# A nanobody against a Roseiflexus nucleotidyl transferase domain

A phenylalanine sits in a loop near the end of the target's chain, where side chains from the nanobody's CDR1 and CDR2 gather around its ring. It belongs to a polymerase nucleotidyl transferase domain-containing protein from Roseiflexus.

Target sequence: MADADGPGAGAPLRVPQGMTPEQFRSFASAVRNGAGHLGSDIRVQGSRTAGTARPDSDIDIAIRVSPERFNQLIRERFGTPNPGSAKEHTMLHALEERFGYPVDISVIREGGPFDRGPWVPLPNE

Starting nanobody: QVQLVESGGGLVQAGGSLRLSCAASGSISFFSPYGWYRQAPGKQRELVAAITSSGRTTYADSVKGRFTLSRDNAKNTVYLQMNSLKPEDTAVYYCNVEGSADYWGQGTQVTVSS

The two are predicted to dock like this:
């Protein structure tokens, strides 16, 4: 397993690299307010949970949903102009301005190729 | 109906290269990950590579080091650069929003001759 062999291979950070616990709770609240309607199983993945982030690295958010919910969300967004894409873009921009990092959000399906570690849960609240 | 259009397939000799494109018509959420899949005759469709909106990628072991997936969000287009092609890569290639069951197109044929 690749994480057994070097720096950044260990357990994921419980607070993303570059944030205080207080900043992380504020960040989590903002993400859930803006994107919690997509799903409740929200995770931080990527370099900021692995401890390998550069100062300018994105913070990667994954909203994990069932395969059935995934297909539903895709139908809602492909079959019409995506009425939330401007809102989604505005939300990501506001998060970046407030917290100082680019924020990326992906909806992923349970059992899919991105349903993998390392990750930490986004706090509830 | 979703309109994902694959292109770039063709006939190439072993060791050659091809670049596949997947273009989405209309507006889609940039939160959605995309994947390339392939299906050879008589075989199940398999994931080749996938990419998130942030650019995180994953590759099947059989293509690592030879295929590179990239995404141009401004053009709503995903590219699969396939280098060092082998006859085993012969298949119809499909792009899809992370394997969504509802949105398979016609695909693009890749044939690698020895």

Every structure and outcome here is a model's prediction, and none was checked by experiment. Numbering runs sequentially along each chain, without an antibody scheme.

That phenylalanine, F114, lay between P113 and R116. The target also offered a strand running through D104, I105, S106 and V107, a helix bearing E88 and L92, and a hydrophobic patch around I74 and F78. Each design made swaps in the best nanobody so far, called the reference, and was compared with it.

## The F114 loop and the pocket beside E88

The first swap was T58I in CDR2, where threonine touched target F114 and hydrogen-bonded to R116. Computed binding held level, so the starting nanobody remained the reference. Isoleucine lay against target P113, F114 and R116, and its added nonpolar contact may have offset the lost hydrogen bond.

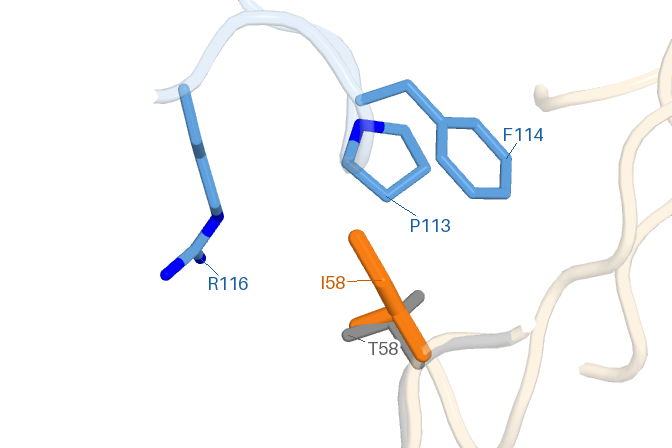
T58I beside target P113, F114 and R116, with the old side chain gray, the new one orange and the target's residues blue. Throughout, dashed lines are the polar contacts of just the one model drawn; the text counts only contacts that most of the models share.

F30I+F31L replaced neighboring CDR1 rings. F30 rested on target E88, H89 and L92, while F31 filled a pocket lined by L38, E88, M91, L92 and I105 and bonded backbone to backbone with V107. Computed binding hardly moved, and neither swap was kept. I30 gave up target L92 but gained a backbone hydrogen bond to E88. L31 retained E88, I105 and the V107 bond, which perhaps sufficed.

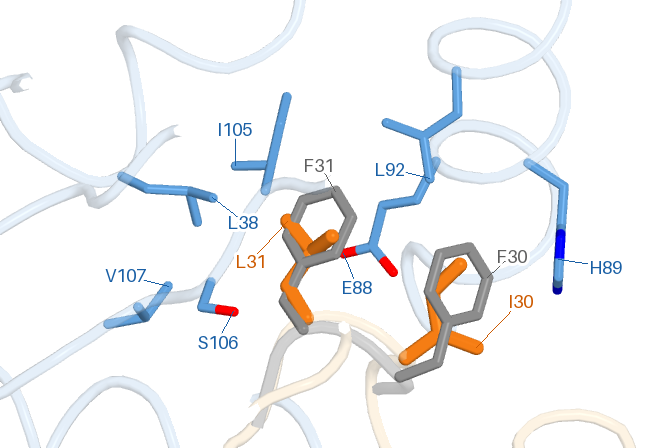
F30I+F31L with target L38, E88, H89, L92, I105 and V107.

F31G+Y103M changed that pocket residue along with a CDR3 tyrosine that covered target I74, R75 and F78. Computed binding went down, and the model could not place the nanobody reliably. Glycine has no side chain to fill a pocket and methionine lacks tyrosine's flat face, so either could have been responsible.

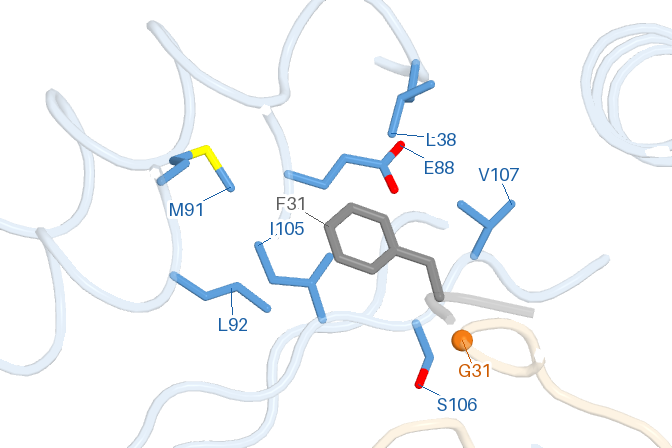
F31G, overlaid on the reference's pose, among target L38, E88, M91, L92 and I105.

## The rim and the strand edge

In S27T+S100T, the CDR1 serine only grazed the target near T80 and N82, while the CDR3 serine hydrogen-bonded to target N71. The pair lowered computed binding and left the docking uncertain. Threonine keeps the hydroxyl, but its branch can crowd a tight turn.

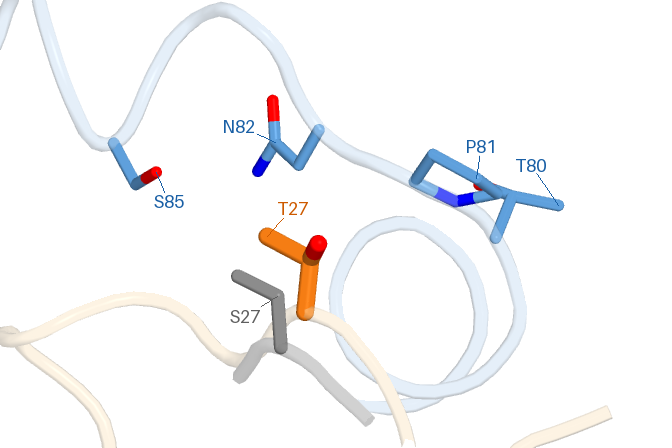
S27T near target T80, P81, N82 and S85.

S54N+S100T combined the same CDR3 swap with one in CDR2, where S54 leaned on target D104. Again computed binding fell, with no trustworthy placement to inspect. S100T was the common suspect in these two designs, although it was never tried alone.

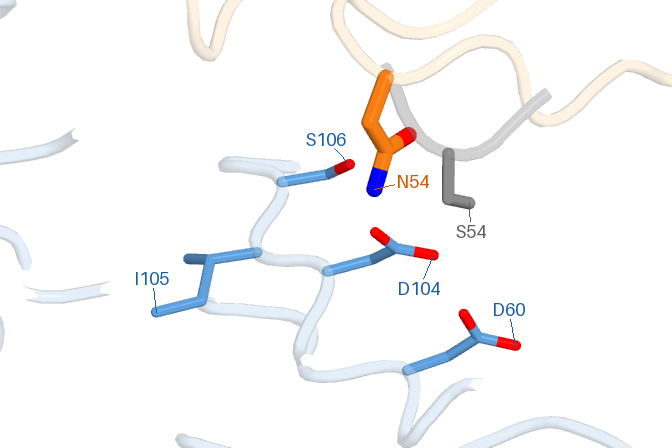
S54N near target D60, D104, I105 and S106.

P33S+S53P altered a CDR1 proline touching target F114 and a CDR2 serine that hydrogen-bonded to S106 and the backbone of I105. There was no real change in computed binding, and the reference stood. Both new residues made only faint contact, suggesting that the serine's hydrogen bonds were worth little overall.

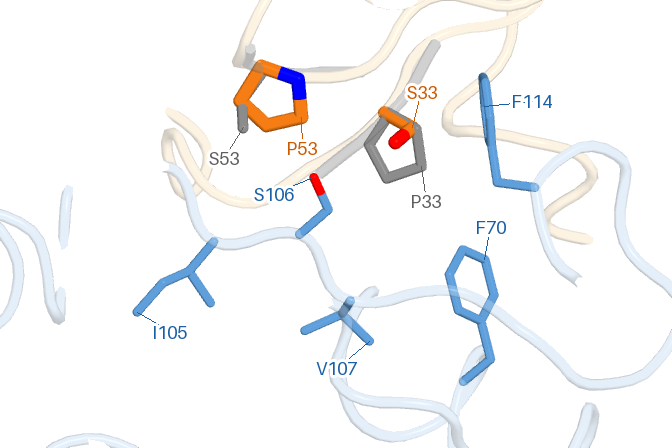
P33S+S53P with target I105, S106, V107 and F114.

F30I+S54G revisited the ring on target E88, H89 and L92 and the serine against D104. Computed binding went up, and this design became the reference. I30 again touched target E88 and H89 and bonded to E88 through its backbone, while G54 merely skirted the strand. Glycine may have eased the CDR2 turn, but neither swap was isolated.

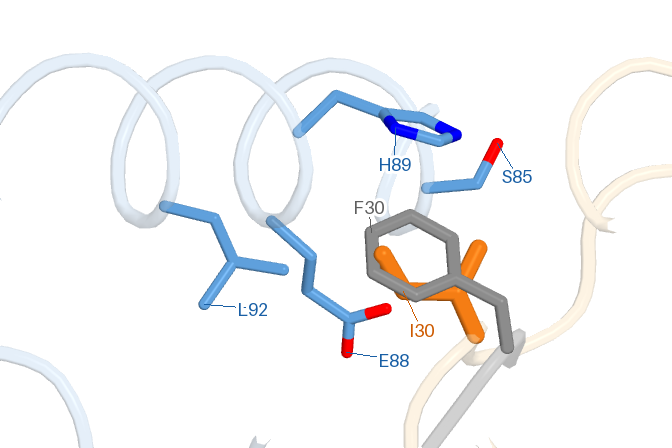
F30I beside target S85, E88, H89 and L92.

## Where CDR1 and CDR2 meet the target

F31L+S32N+Y34L changed the pocket phenylalanine and two CDR1 residues that had no lasting hold on the target. Computed binding stayed about where it was, so the swaps were dropped. L31 kept the bond to target V107 but lost L38 and L92, N32 brushed the surface near I74, and L34 made no stable contact. The pocket again seemed to tolerate leucine.

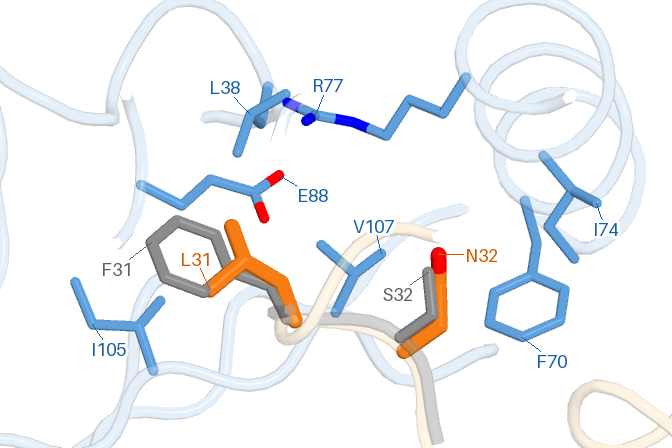
F31L+S32N with target L38, F70, I74, E88, I105 and V107.

Next came S27H+S32N+T58W. In the reference, S27 hydrogen-bonded to the backbone of target N82, S32 had no regular partner, and T58 touched P113 and F114. Computed binding rose, and all three swaps were carried forward. H27 met target P83, N32 skimmed F78, and W58 lay over P113 and F114. A broad indole suits proline and phenylalanine rings, making tryptophan a plausible, though unproven, contributor.

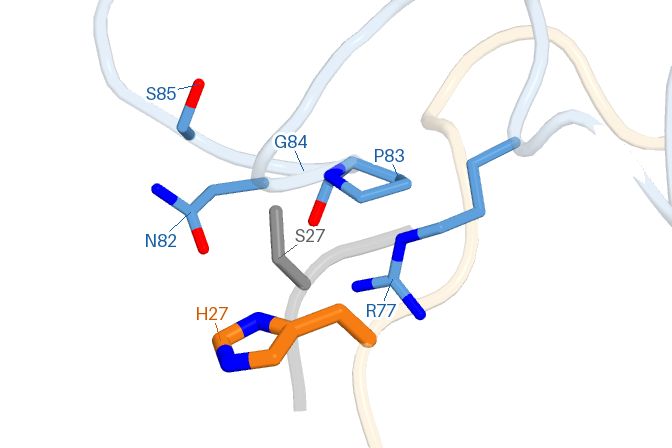
S27H beside target N82, P83, G84 and S85.

S53N, alone, replaced the serine bonded to the backbone of target I105. Up went computed binding, and N53 joined the reference. Yet the asparagine only brushed target D104, the I105 bond was gone, and binder T52 lost touch with S106. The contacts did not explain the gain.

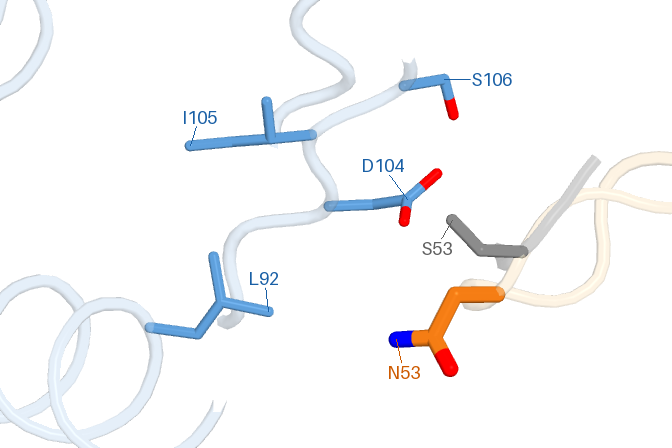
S53N near target D104, I105 and S106.

## The pocket and the charged borders

F31L+E98V paired the pocket swap with one in CDR3, where E98 formed a salt bridge with target R109 and touched P113. This brought computed binding down. L31 sat as before, while V98 kept the P113 contact but could not pair with arginine. Since leucine had been tolerated earlier, the missing charge was the likelier cause.

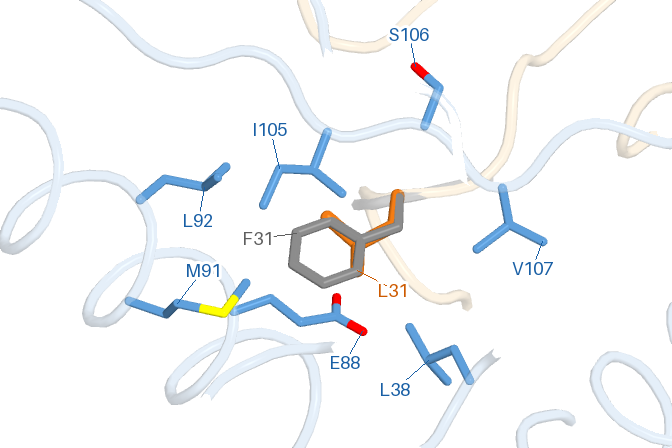
F31L among target L38, E88, L92, I105 and V107.

I28K+D102F changed a CDR1 isoleucine resting on target F78 and a CDR3 aspartate by then only loosely near R75. Computed binding was essentially unchanged, and the design was set aside. K28 made only glancing contact, whereas F102 settled against target N71 and R75, so a loss and a gain may have canceled.

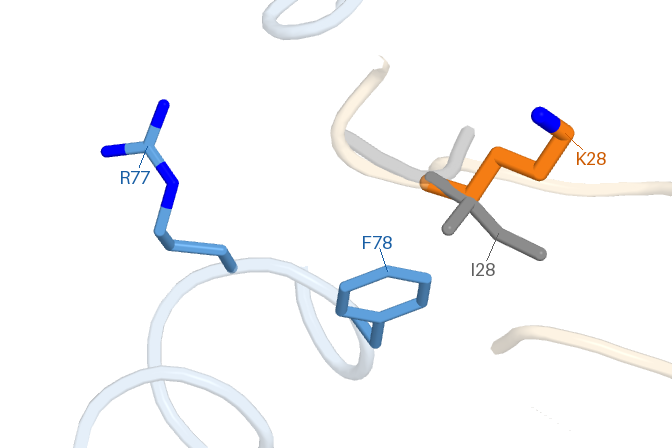
I28K beside target R77 and F78.

H27S restored the original serine in place of a histidine then lying against target P81 and N82. Computed binding showed little response, and H27 stayed. The serine touched target P83 and bonded backbone to backbone with G79. This loop apparently accepted either residue, hinting that the earlier three-swap gain owed more to N32 or W58.

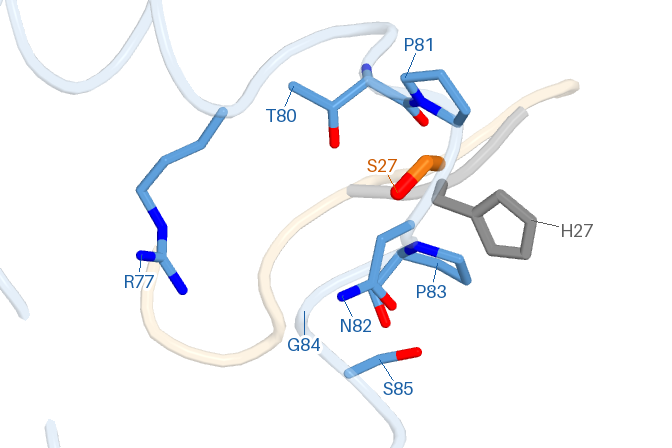
H27S along target T80, P81, N82 and P83.

N53S+R56S acted on CDR2. N53 was just within reach of target D104, while R56 hydrogen-bonded to Q45 and lay against D60, close to the like-charged R116. The result was a drop in computed binding. S53 regained its bond to target I105, but S56 kept no firm contact and binder G54 lost a backbone bond to D104. Undoing S53N probably cost something, so the value of R56 remained uncertain.

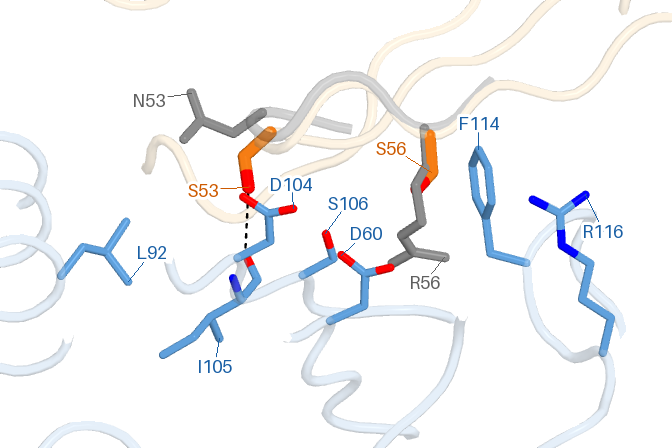
N53S+R56S with target D60, D104, I105, S106 and R116.

I30F+F31Y+E98D changed the isoleucine at target E88 and H89, the pocket phenylalanine, and the glutamate paired with R109. Computed binding went down sharply. F30 touched only target H89, Y31 lost L92, and binder S29 no longer bonded to E88, while D98 preserved the salt bridge. The loosened grip on the helix, perhaps from forcing a hydroxyl into a largely nonpolar pocket, offered one explanation, though any of the swaps could have contributed.

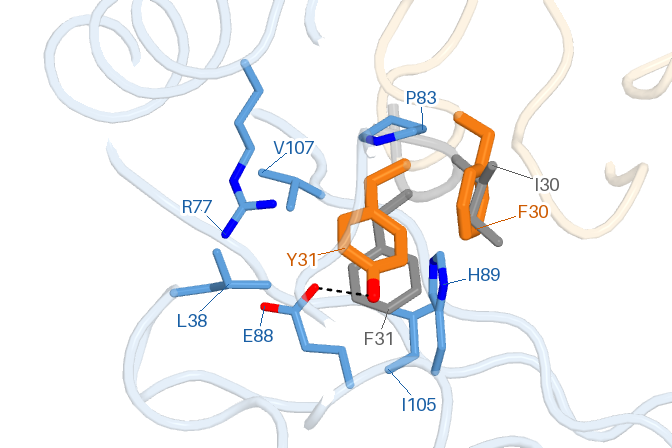
I30F+F31Y with target L38, E88, H89, I105 and V107.

## The P113 and F114 surface and its neighbors

H27S+F31L+W58I replaced the histidine at target P81 and N82, the pocket ring, and the tryptophan over P113 and F114. Computed binding declined. S27 bonded to target G79, L31 lost L38 and L92, and I58 touched P113, F114 and R116, while binder T57 lost its backbone bond to R116. The first two swaps had been tolerated before, which cast suspicion on W58I.

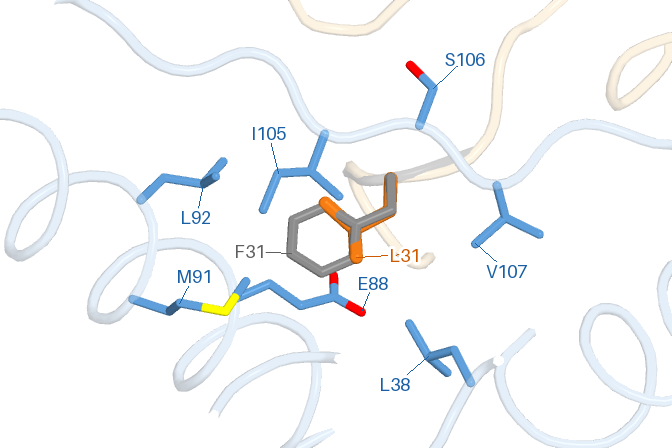
F31L in the pocket of target L38, E88, M91, L92 and I105.

N53S+W58I+E98V removed the asparagine near target D104, the same tryptophan, and the salt bridge to R109. A large fall in computed binding followed. S53 hydrogen-bonded to target D104, and both I58 and V98 touched P113 and F114, but binder V2 came away from F78 and R56 from D60. Each swap had featured in an earlier decline, so their costs may have accumulated.

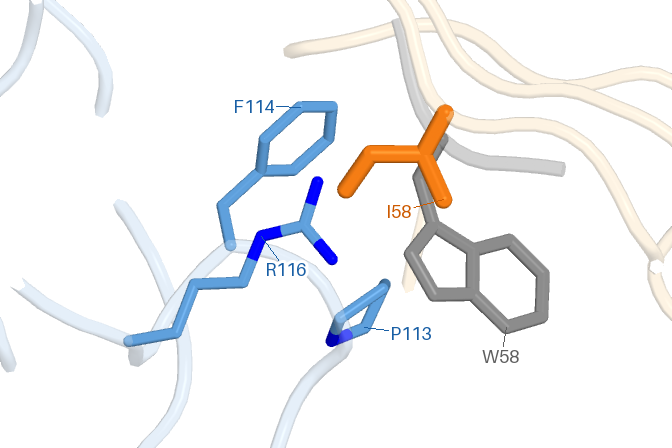
W58I against target P113, F114 and R116.

W58M+V97F+D102Q changed the tryptophan and two CDR3 residues, V97 on target I74 and F78 and D102 at the edge of R75. Computed binding went down, leaving the reference in place. F97 kept valine's partners, and Q102 touched target R75 and bonded to the backbone of N71, but M58 lost F114. Poorer coverage of that ring was a possible cause, as was crowding by F97.

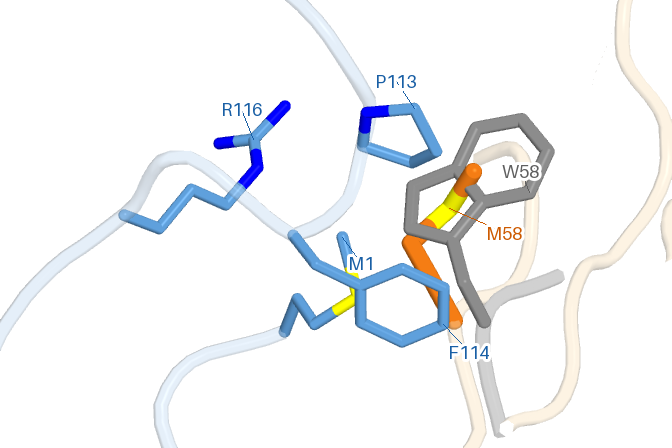
W58M near target P113, F114 and R116.

## What this target wants from a binder

The best design overall was the reference established by S53N, carrying S27H+F30I+S32N+S53N+S54G+T58W. Its computed binding was far above that of the start, although the model was only moderately confident of its interface.

Final nanobody: QVQLVESGGGLVQAGGSLRLSCAASGHISIFNPYGWYRQAPGKQRELVAAITNGGRTWYADSVKGRFTLSRDNAKNTVYLQMNSLKPEDTAVYYCNVEGSADYWGQGTQVTVSS

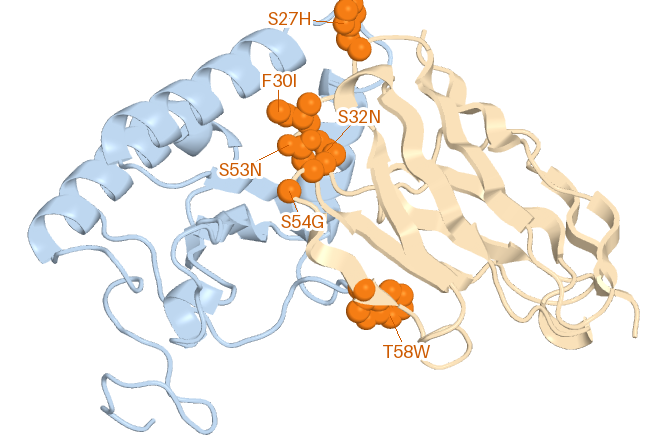
The whole final complex, with the target pale blue, the nanobody pale orange and the side chains that differ from the start as orange spheres.

The predictions favored nonpolar side chains on three target surfaces. Binder F31 filled the pocket by L38, L92 and I105, with its backbone paired to V107. Leucine was sometimes tolerated there, but designs with glycine or tyrosine lost ground. Binder W58 covered P113 and F114, and every design that shrank it lost computed binding, always alongside other swaps. Binder V97 and Y103 covered I74 and F78.

Around these surfaces, the predictions favored binder E98 opposite target R109, I30 beside E88, and N53 followed by G54 at the strand edge, with R56 reaching Q45 and D60. Only N53 earned its place as a single swap, while position 27 accepted serine or histidine. They argued against valine at 98 and, more tentatively, threonine at 100. Nor did they consistently reward extra hydrogen bonds, since serine at 53 bonded to the target strand and still gave lower computed binding than asparagine.